# Fitting a nanobody to a C39 family peptidase

A greasy patch surrounded by charges and polar backbone poses an awkward problem for a binder. It has to cover the nonpolar side chains without stranding polar groups that were content in water. The site studied here, on a peptidase C39 family protein from Chryseobacterium, had that mixed character. Structures and binding outcomes alike were computed, not measured.

The target sequence: MLPTDYNKKRAYEIFKIFFQYHEPKKTIVEIDCENLDFITLHSILSSTFEIENEVGKINFDDLINCPLPAITFLHINGGRFVVIKEITGEYVTWNSPQYGEQKNSMNLFKKIYSGLILVPLVL

The starting nanobody, numbered sequentially along its chain rather than by an antibody scheme: DVQLQASGGGSVQAGGSLRLSCVASQNILGKVPVGWYRQVPGSQRERVALIFGDLINYAGSVEGRFTISRDNAKNSIYLQMNNLKPEDSAVYYCRADGRGAYWGQGTQVTVSS

Computed backbone of the complex, before any changes:
Amino acid sequence: MLPTDYNKKRAYEIFKIFFQYHEPKKTIVEIDCENLDFITLHSILSSTFEIENEVGKINFDDLINCPLPAITFLHINGGRFVVIKEITGEYVTWNSPQYGEQKNSMNLFKKIYSGLILVPLVL
Amino acid sequence: DVQLQASGGGSVQAGGSLRLSCVASQNILGKVPVGWYRQVPGSQRERVALIFGDLINYAGSVEGRFTISRDNAKNSIYLQMNNLKPEDSAVYYCRADGRGAYWGQGTQVTVSS
Repeated sequence: MLPTDYNKKRAYEIFKIFFQYHEPKKTIVEIDCENLDFITLHSILSSTFEIENEVGKINFDDLINCPLPAITFLHINGGRFVVIKEITGEYVTWNSPQYGEQKNSMNLFKKIYSGLILVPLVL
Repeated sequence: DVQLQASGGGSVQAGGSLRLSCVASQNILGKVPVGWYRQVPGSQRERVALIFGDLINYAGSVEGRFTISRDNAKNSIYLQMNNLKPEDSAVYYCRADGRGAYWGQGTQVTVSS
């Protein structure tokens, strides 16, 4: 598998999960993804899917205020992009292709959270 | 619930400057996406500038002329508008994107030739 095919598959799977929460009836089209990073995810979500969105550097303590679903990077198994479904004062629920839906305590999630988050903007 | 109040609009000749202010009822403007939008009658609101944490983005039509800033101690954001053009005339709104969208009241900006 070429590196671009791997990134394309991972990006497709992340967006499939994102739209499962954001717009369940949306058809996920084929996407071109050279590099799996926040710049590329921001661009694809904006131009290909026409969802206004922004990347921010947000301290863990401020996450409860952010729009959801969101895409973040977790420091697990060499680094993984995941979709955050829900944040409460007690736990964070997130989903990824590799791990499925996971529910972490706030303390556990704080340890693996990268500080970077991509959020959708509601019109 | 977050309440936002925009102010600082007015009339100015082309080439002039105005500074808009938006104050929030809660300490949230450093924690969520916050921005300035504008609308002319019959059109959709257009995002002009946005700040999210330490990251700032501008619409291409205003880049280099407008500057967004935030003062967390005053729960406020600002839009410095320089070298104004007649096409900048619009009602300007501030908005915060938390768990829901919170809009300020509009403030009219009118730029005459």

In the starting model, the binder's CDR2 lay along the target's Glu54–Gly56 strand. CDR1 reached the target's Val119 and Leu121, as well as its helix at Asp62 and Asn65, while CDR3 met backbone at Ile64, Cys66 and Val122. Each round edited the working design, the best so far, and was compared with it.

## The nonpolar patch and the adjoining strand

The first round combined p.Pro33Phe/p.Asp97Gly. Pro33, in CDR1, had rested on the target's Val119 and Leu121, and Asp97, in CDR3, on Leu121. The pair was predicted to render the binder less sticky, and was dropped. No reliable pose emerged, so the added bulk and the lost side chain could not be judged separately.

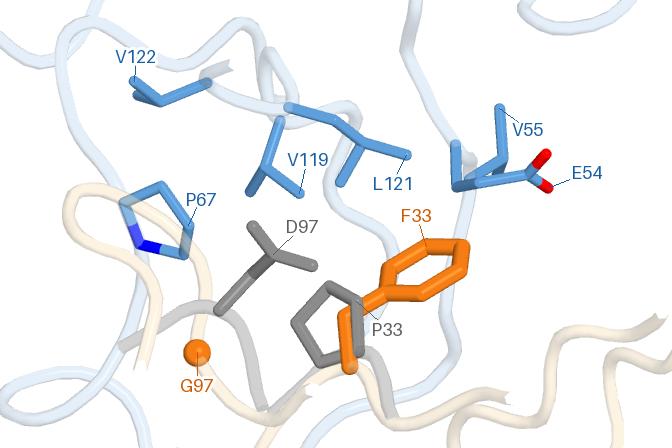
The binder's p.Pro33Phe/p.Asp97Gly laid onto the earlier pose near target Val119 and Leu121, with old side chains gray, new ones orange and target residues blue. Here and below, any dashes link polar atoms that lie close in one sampled model; the text follows the consensus of the predictions, so the two can differ.

Next came p.Gly53Ser/p.Gly100Lys. Gly53, in CDR2, had grazed the target's Lys57 and Ile58, while Gly100, in CDR3, had no lasting contact. The predicted consequence for complex formation was a gain, and both edits entered the working design. Ser53 nestled against target Gly56 and Lys57 and hydrogen-bonded to the Lys57 backbone, while Lys100 brushed target Val122. Binder Asp97 gained a hydrogen bond to the Val122 backbone, although Arg47 lost its salt bridge to target Glu54 and Phe52 left target Ile117. The new backbone bonds plausibly outweighed those losses, but neither edit could claim the gain alone.

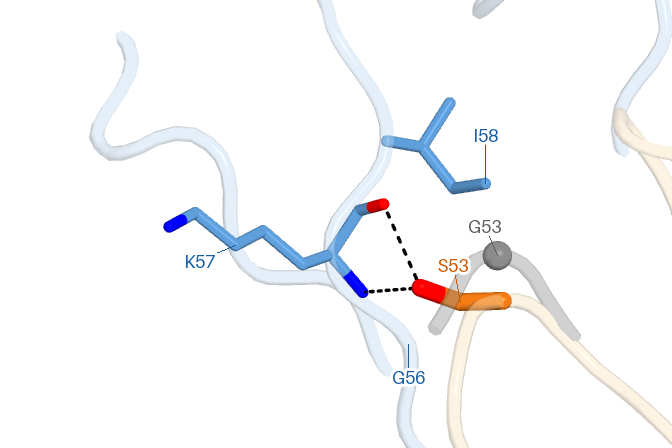
The binder's p.Gly53Ser beside target Gly56, Lys57 and Ile58.

The edit p.Ser53Val replaced the serine bonded to the target's Lys57 backbone. In the model it appeared to impair binding severely, and serine stayed. The variant had no dependable pose. Valine has no hydroxyl and branches close to the main chain, so it may have both removed the bond and crowded the strand.

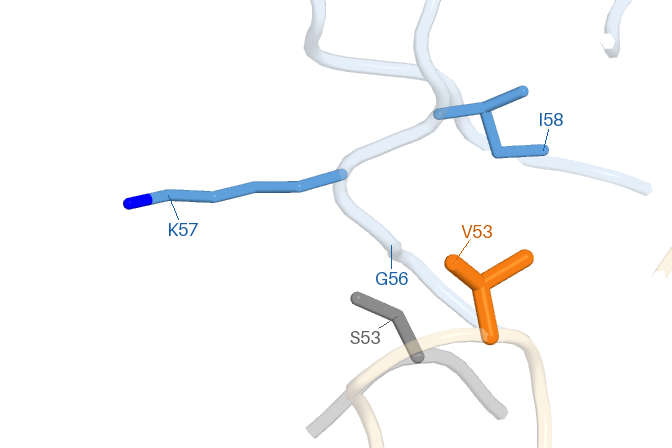
The binder's p.Ser53Val beside target Gly56, Lys57 and Ile58.

Another round put p.Ser53Tyr in the same spot against the target's Gly56 and Lys57. Swapping it in was predicted to leave a much weaker binder, and it was discarded. Again no pose could be trusted. Tyrosine has a hydroxyl, but at the far end of a large ring, so the position seemed to need its polar group on a short side chain.

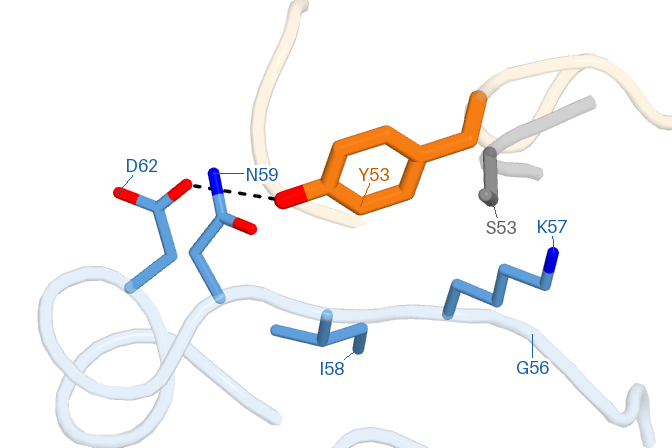
The binder's p.Ser53Tyr with target Gly56 through Asn59 and Asp62.

In p.Pro33Ala/p.Leu50Glu, the outgoing proline had touched the target's Pro67, Val119 and Leu121, and the CDR2 leucine had leaned on target Glu54. By prediction, the variant probably bound far less strongly, and it was not kept. It gave no convincing pose. Alanine would cover less of the patch, and glutamate would bring a negative charge near Glu54. Either could have hurt.

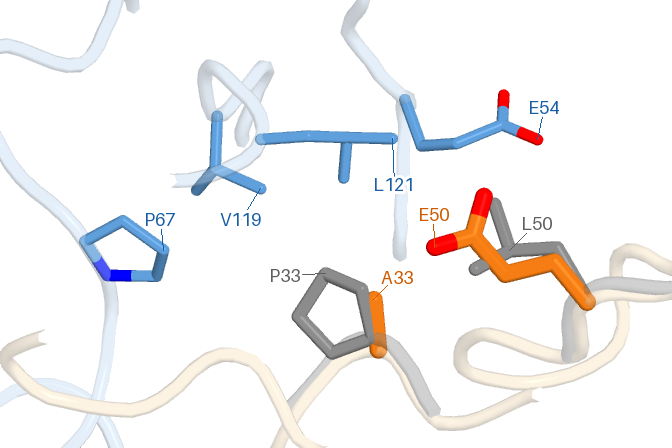
The binder's p.Pro33Ala/p.Leu50Glu laid onto the earlier pose near target Glu54, Pro67, Val119 and Leu121.

## Around CDR2 and CDR3

The CDR2 edit p.Leu55Val shortened a side chain that by then only skimmed the target's own Val55. It rendered the modelled binder stickier and was carried forward. The new valine lightly touched target Glu54 and Val55, too small a change in contacts to explain the gain.

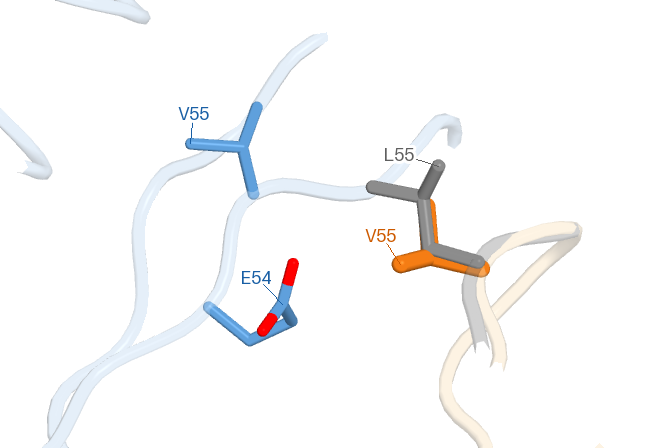
The binder's p.Leu55Val beside target Glu54 and Val55.

In CDR3, p.Lys100Tyr replaced the lysine that brushed the target's Val122. The computed result for complex formation was a loss, so lysine remained. Tyrosine found no stable partner, and binder Asp97 stopped resting against Val122. The ring may have disturbed the loop while offering nothing in return.

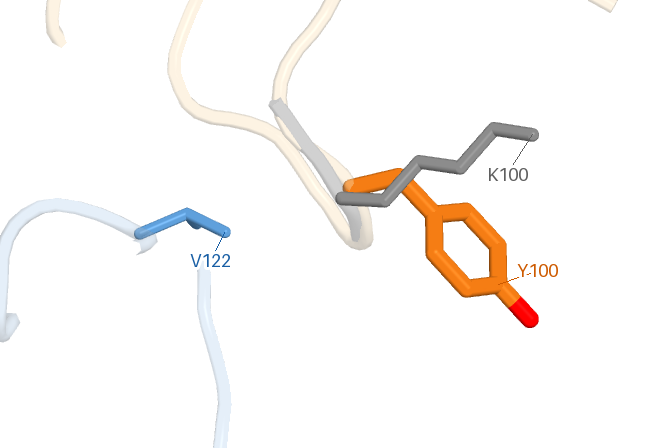
The binder's p.Lys100Tyr near target Val122.

Nearby, p.Gly98Phe altered a CDR3 glycine in glancing contact with the target's Asn65, Cys66, Pro67 and Val122. It appeared to impair predicted binding and was set aside. The ring settled on Asn65, and binder Asp97 picked up target Pro67. However, Asp97 lost its bond to the Val122 backbone, binder Lys31 its salt bridge to target Asp62, and Pro33 its contact with target Val119. Making room for the ring probably pushed these partners apart.

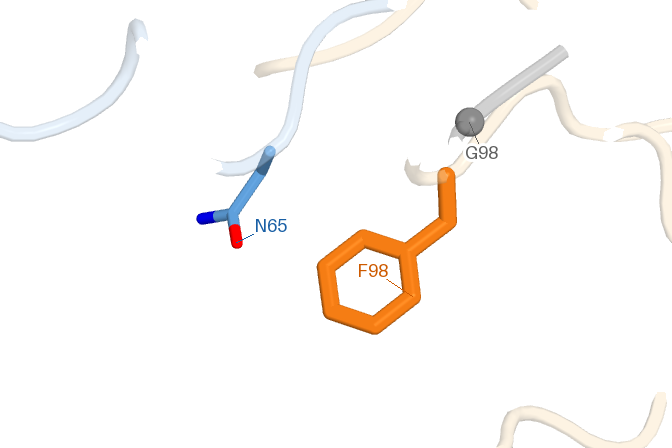
The binder's p.Gly98Phe beside target Asn65.

The pair p.Leu50Ile/p.Phe52Met changed CDR2. Leu50 now lay on the target's Leu121, and Phe52 spread across target Glu54, Val55, Gly56, Ile58 and Val119. Swapping in the pair was expected to leave a far weaker binder, and both originals stayed. No credible pose was found. The replacements were still nonpolar, which suggested that shape mattered: a flexible methionine might not cover the strand as a flat ring did, though isoleucine could also have been responsible.

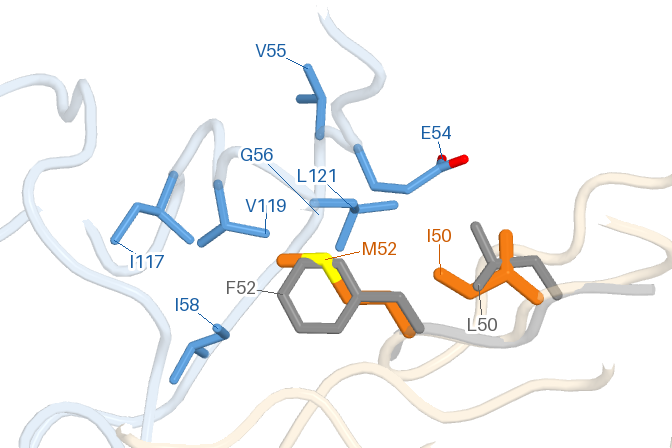
The binder's p.Leu50Ile/p.Phe52Met with target Glu54–Gly56, Ile58, Val119 and Leu121.

Then came p.Val55Asn/p.Gly98Ala. The binder's valine had skimmed target Glu54 and Val55, and its glycine target Asn65 through Pro67 and Val122. The variant probably bound more strongly, according to the model, and became the working design. Asn55 hydrogen-bonded to the backbone of target Val55, and Ala98 kept glycine's light contacts. Binder Arg99 regained a bond to the target's Cys66 backbone and contact with Leu68. An amide suits an exposed strand edge, and alanine may have steadied CDR3, but their contributions were not separated.

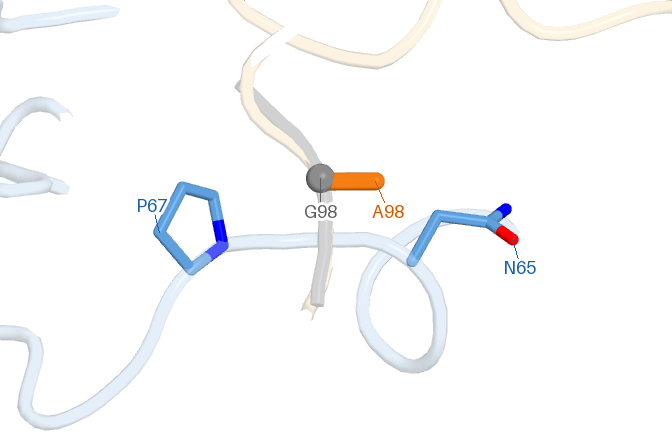
The binder's p.Gly98Ala near target Asn65 and Pro67.

With p.Ala98Pro, the alanine lightly touching those same target residues gave way to a ring. This was predicted to make the binder much less sticky, and alanine was retained. Pro98 only grazed Asn65. Binder Arg47 and Arg99 picked up target Glu52 and Ile64, respectively, but Asp97 lost Leu121 and its Val122 backbone bond, and Pro33 lost Val119. Proline restricts the backbone and lacks an amide hydrogen, so it likely bent CDR3 out of register.

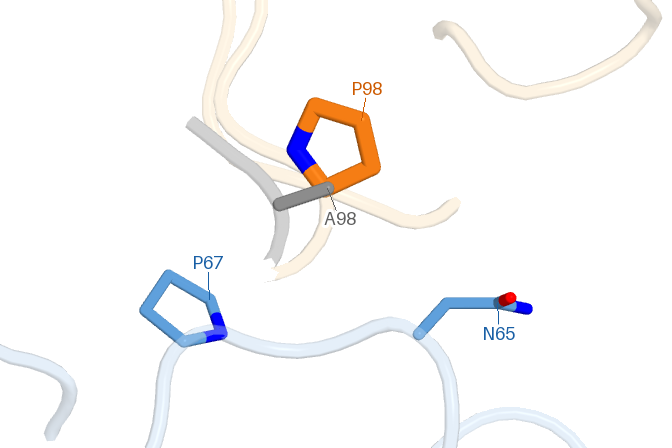
The binder's p.Ala98Pro near target Asn65 and Pro67.

## CDR1 and its CDR2 neighbours

The edit p.Pro33Phe returned on its own, replacing the proline seated on the target's Pro67, Val119 and Leu121. Its predicted effect on complex formation was a large loss, and proline stayed. Phenylalanine kept those partners and added target Ile58, while binder Tyr37 reached target Glu52 and Leu123, and Trp103 also met Leu123. Yet binder Lys31 lost Asp62, salt bridge included, and Leu50 came off Leu121. The larger ring seemed to act as a wedge, making new contacts at the expense of established ones.

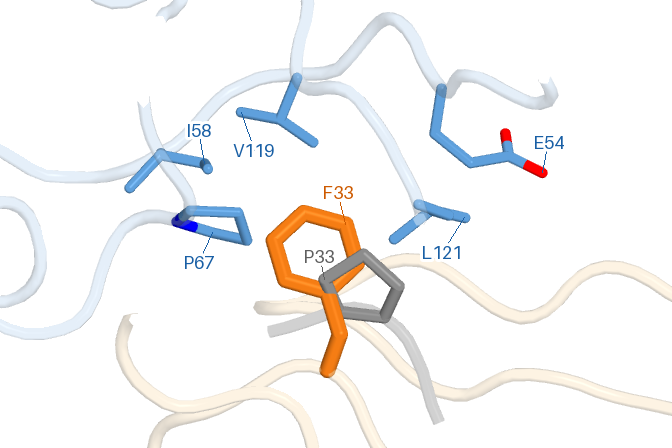
The binder's p.Pro33Phe among target Glu54, Ile58, Pro67, Val119 and Leu121.

In p.Leu29Ile/p.Asn55Leu, the CDR1 leucine had no persistent target contact, while the asparagine had bonded to the backbone of target Val55. The pair appeared to impair modelled binding badly and was dropped. The pose shifted. Ile29 still had no steady partner, whereas Leu55 lay against target Glu54, Gly56 and Ile58 and made a main-chain bond with Lys57. Binder Lys31 traded Asp62 for a backbone bond with Asn65, Arg47 reached Leu121 and the Val122 backbone, and Pro33 left Val119. Leucine may have favored a poorer seating, consistent with the earlier predicted gain on replacing it, though Ile29 could have contributed.

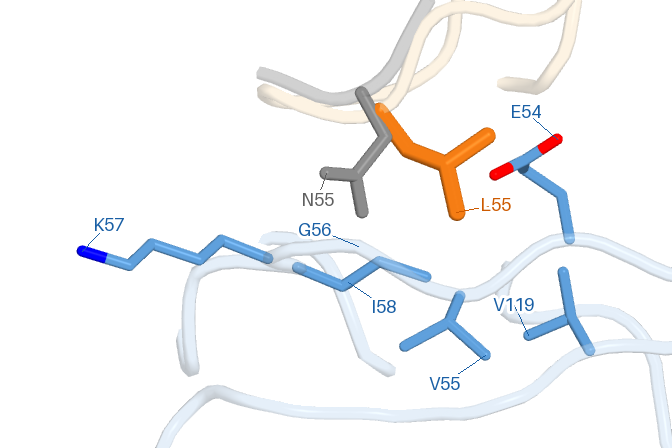
The binder's p.Asn55Leu beside target Glu54 through Ile58 and Val119, with the old binder laid onto the new pose.

The pair p.Pro33Arg/p.Asn57Leu replaced the proline on the target's Pro67, Val119 and Leu121 and a CDR2 asparagine hydrogen-bonded to target Glu54. Swapping these in left a much weaker predicted binder, so neither was kept. The pose could not be determined reliably. A long, charged side chain over a greasy patch and a leucine unable to bond with Glu54 were both plausible causes.

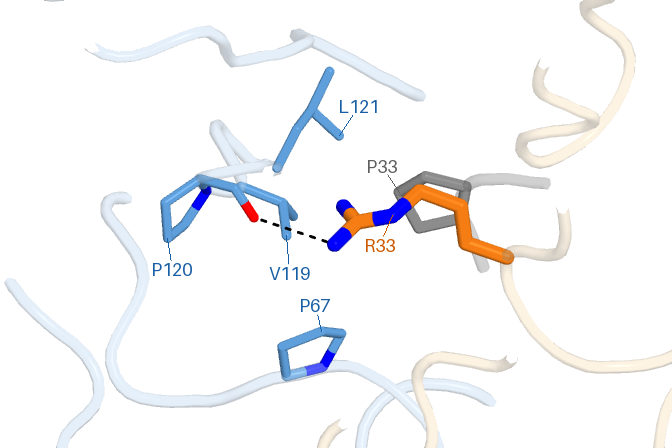
The binder's p.Pro33Arg near target Pro67, Val119, Pro120 and Leu121.

## Between the target's Asn65 and Val122

At the base of CDR3, p.Arg95Lys exchanged an arginine that hydrogen-bonded to the target's Val122 backbone. The variant probably bound more strongly, by computation, and it became the working design. Lysine kept both the bond and the positive charge. Its smaller tip may have fitted more easily, but the contacts showed no difference to account for the gain.

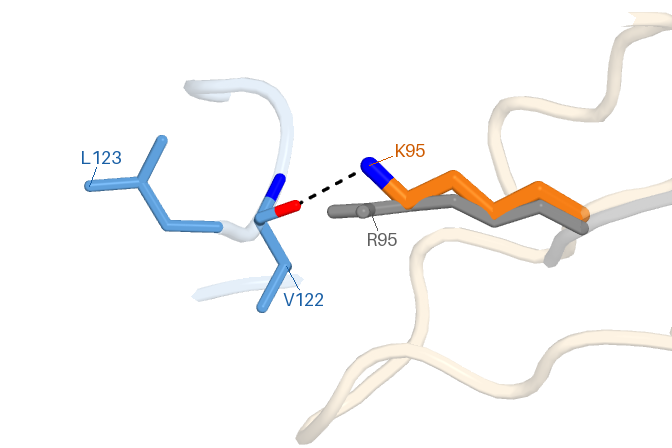
The binder's p.Arg95Lys near target Val122 and Leu123.

The edit p.Ala98Tyr revisited the alanine skirting the target's Asn65 through Pro67 and Val122. It rendered the binder less sticky in the prediction and was not adopted. Tyrosine and binder Arg99 both rested on Asn65, but Arg99 lost its bonds to the target's Cys66 and Ile87 backbone and its contact with Leu68. As with phenylalanine, a ring here seemed to dislodge a neighbour.

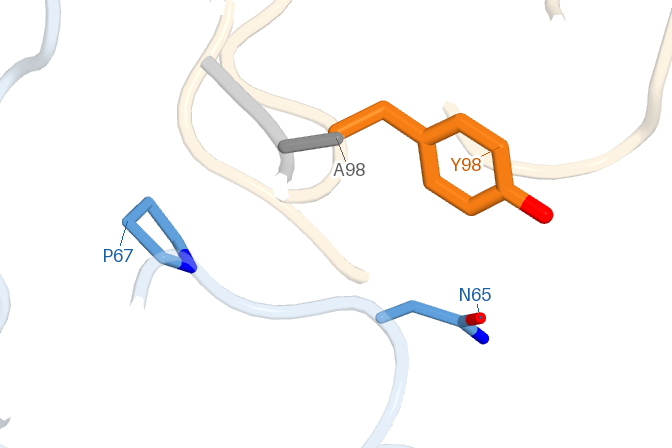
The binder's p.Ala98Tyr near target Asn65 and Pro67.

In p.Gly30Leu/p.Leu50Tyr, the CDR1 glycine had grazed the target's Ile58, and the CDR2 leucine had sat on target Leu121. The predicted consequence for complex formation was a large loss, and the working design stood. Both new residues kept the old partners, while binder Arg47 formed a salt bridge with target Glu54 and Arg99 touched target Ile64. These contacts did not explain the loss. Strain from replacing glycine or fitting tyrosine was possible.

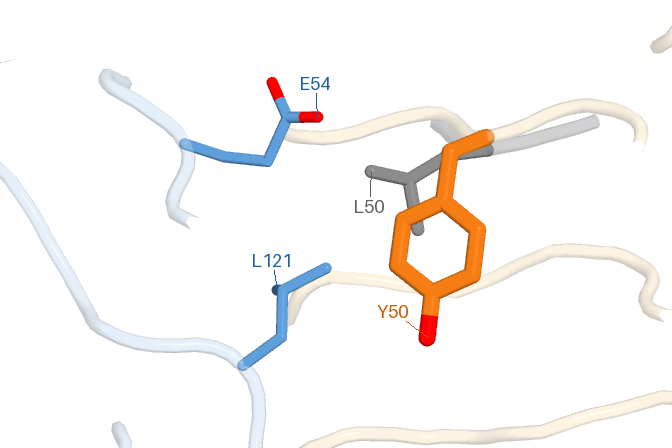
The binder's p.Leu50Tyr beside target Glu54 and Leu121.

## What this target wants

The best design carried p.Gly53Ser/p.Leu55Asn/p.Arg95Lys/p.Gly98Ala/p.Gly100Lys. It was predicted to bind far better than the starting nanobody, with a confidently modelled interface.

Its sequence: DVQLQASGGGSVQAGGSLRLSCVASQNILGKVPVGWYRQVPGSQRERVALIFSDNINYAGSVEGRFTISRDNAKNSIYLQMNNLKPEDSAVYYCKADARKAYWGQGTQVTVSS

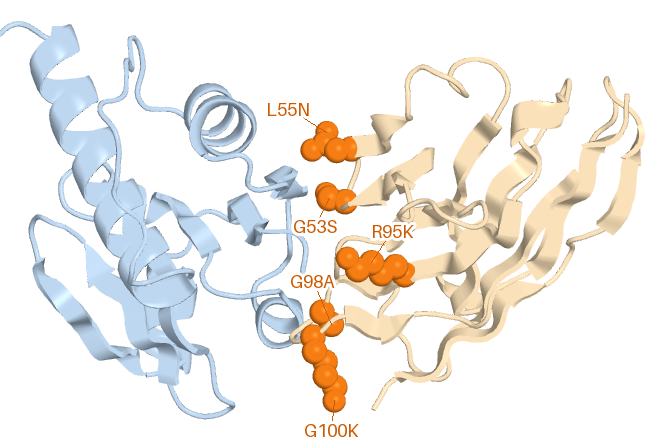
The whole final complex, with the target pale blue, the binder pale orange and side chains that differ from the start as orange spheres.

The predictions favored a close-fitting nonpolar centre: the binder's compact Pro33 on target Pro67, Val119 and Leu121, its Leu50 on Leu121, and its flat Phe52 across the target's strand and Val119. Positions 50 and 52 were only changed in paired edits, so their individual needs were less certain.

Around that centre, they favored polar side chains able to reach the target's backbone. In CDR2, that meant a small Ser53 for target Lys57 and Asn55 for target Val55. In CDR3, Lys95 and Asp97 bonded to target Val122, and Arg99 to target Ile64, Cys66 and Ile87, with a small alanine at 98 and lysine preferred to tyrosine at 100. The target's acidic side chains also had partners: binder Lys31 for Asp62, Arg47 for Glu52 and Asn57 for Glu54.

The predictions disfavored aromatic bulk at binder positions 33, 53 and 98, valine at 53 and proline at 98. Above all, they argued against adding contact area at the cost of the backbone bonds and close packing already in place.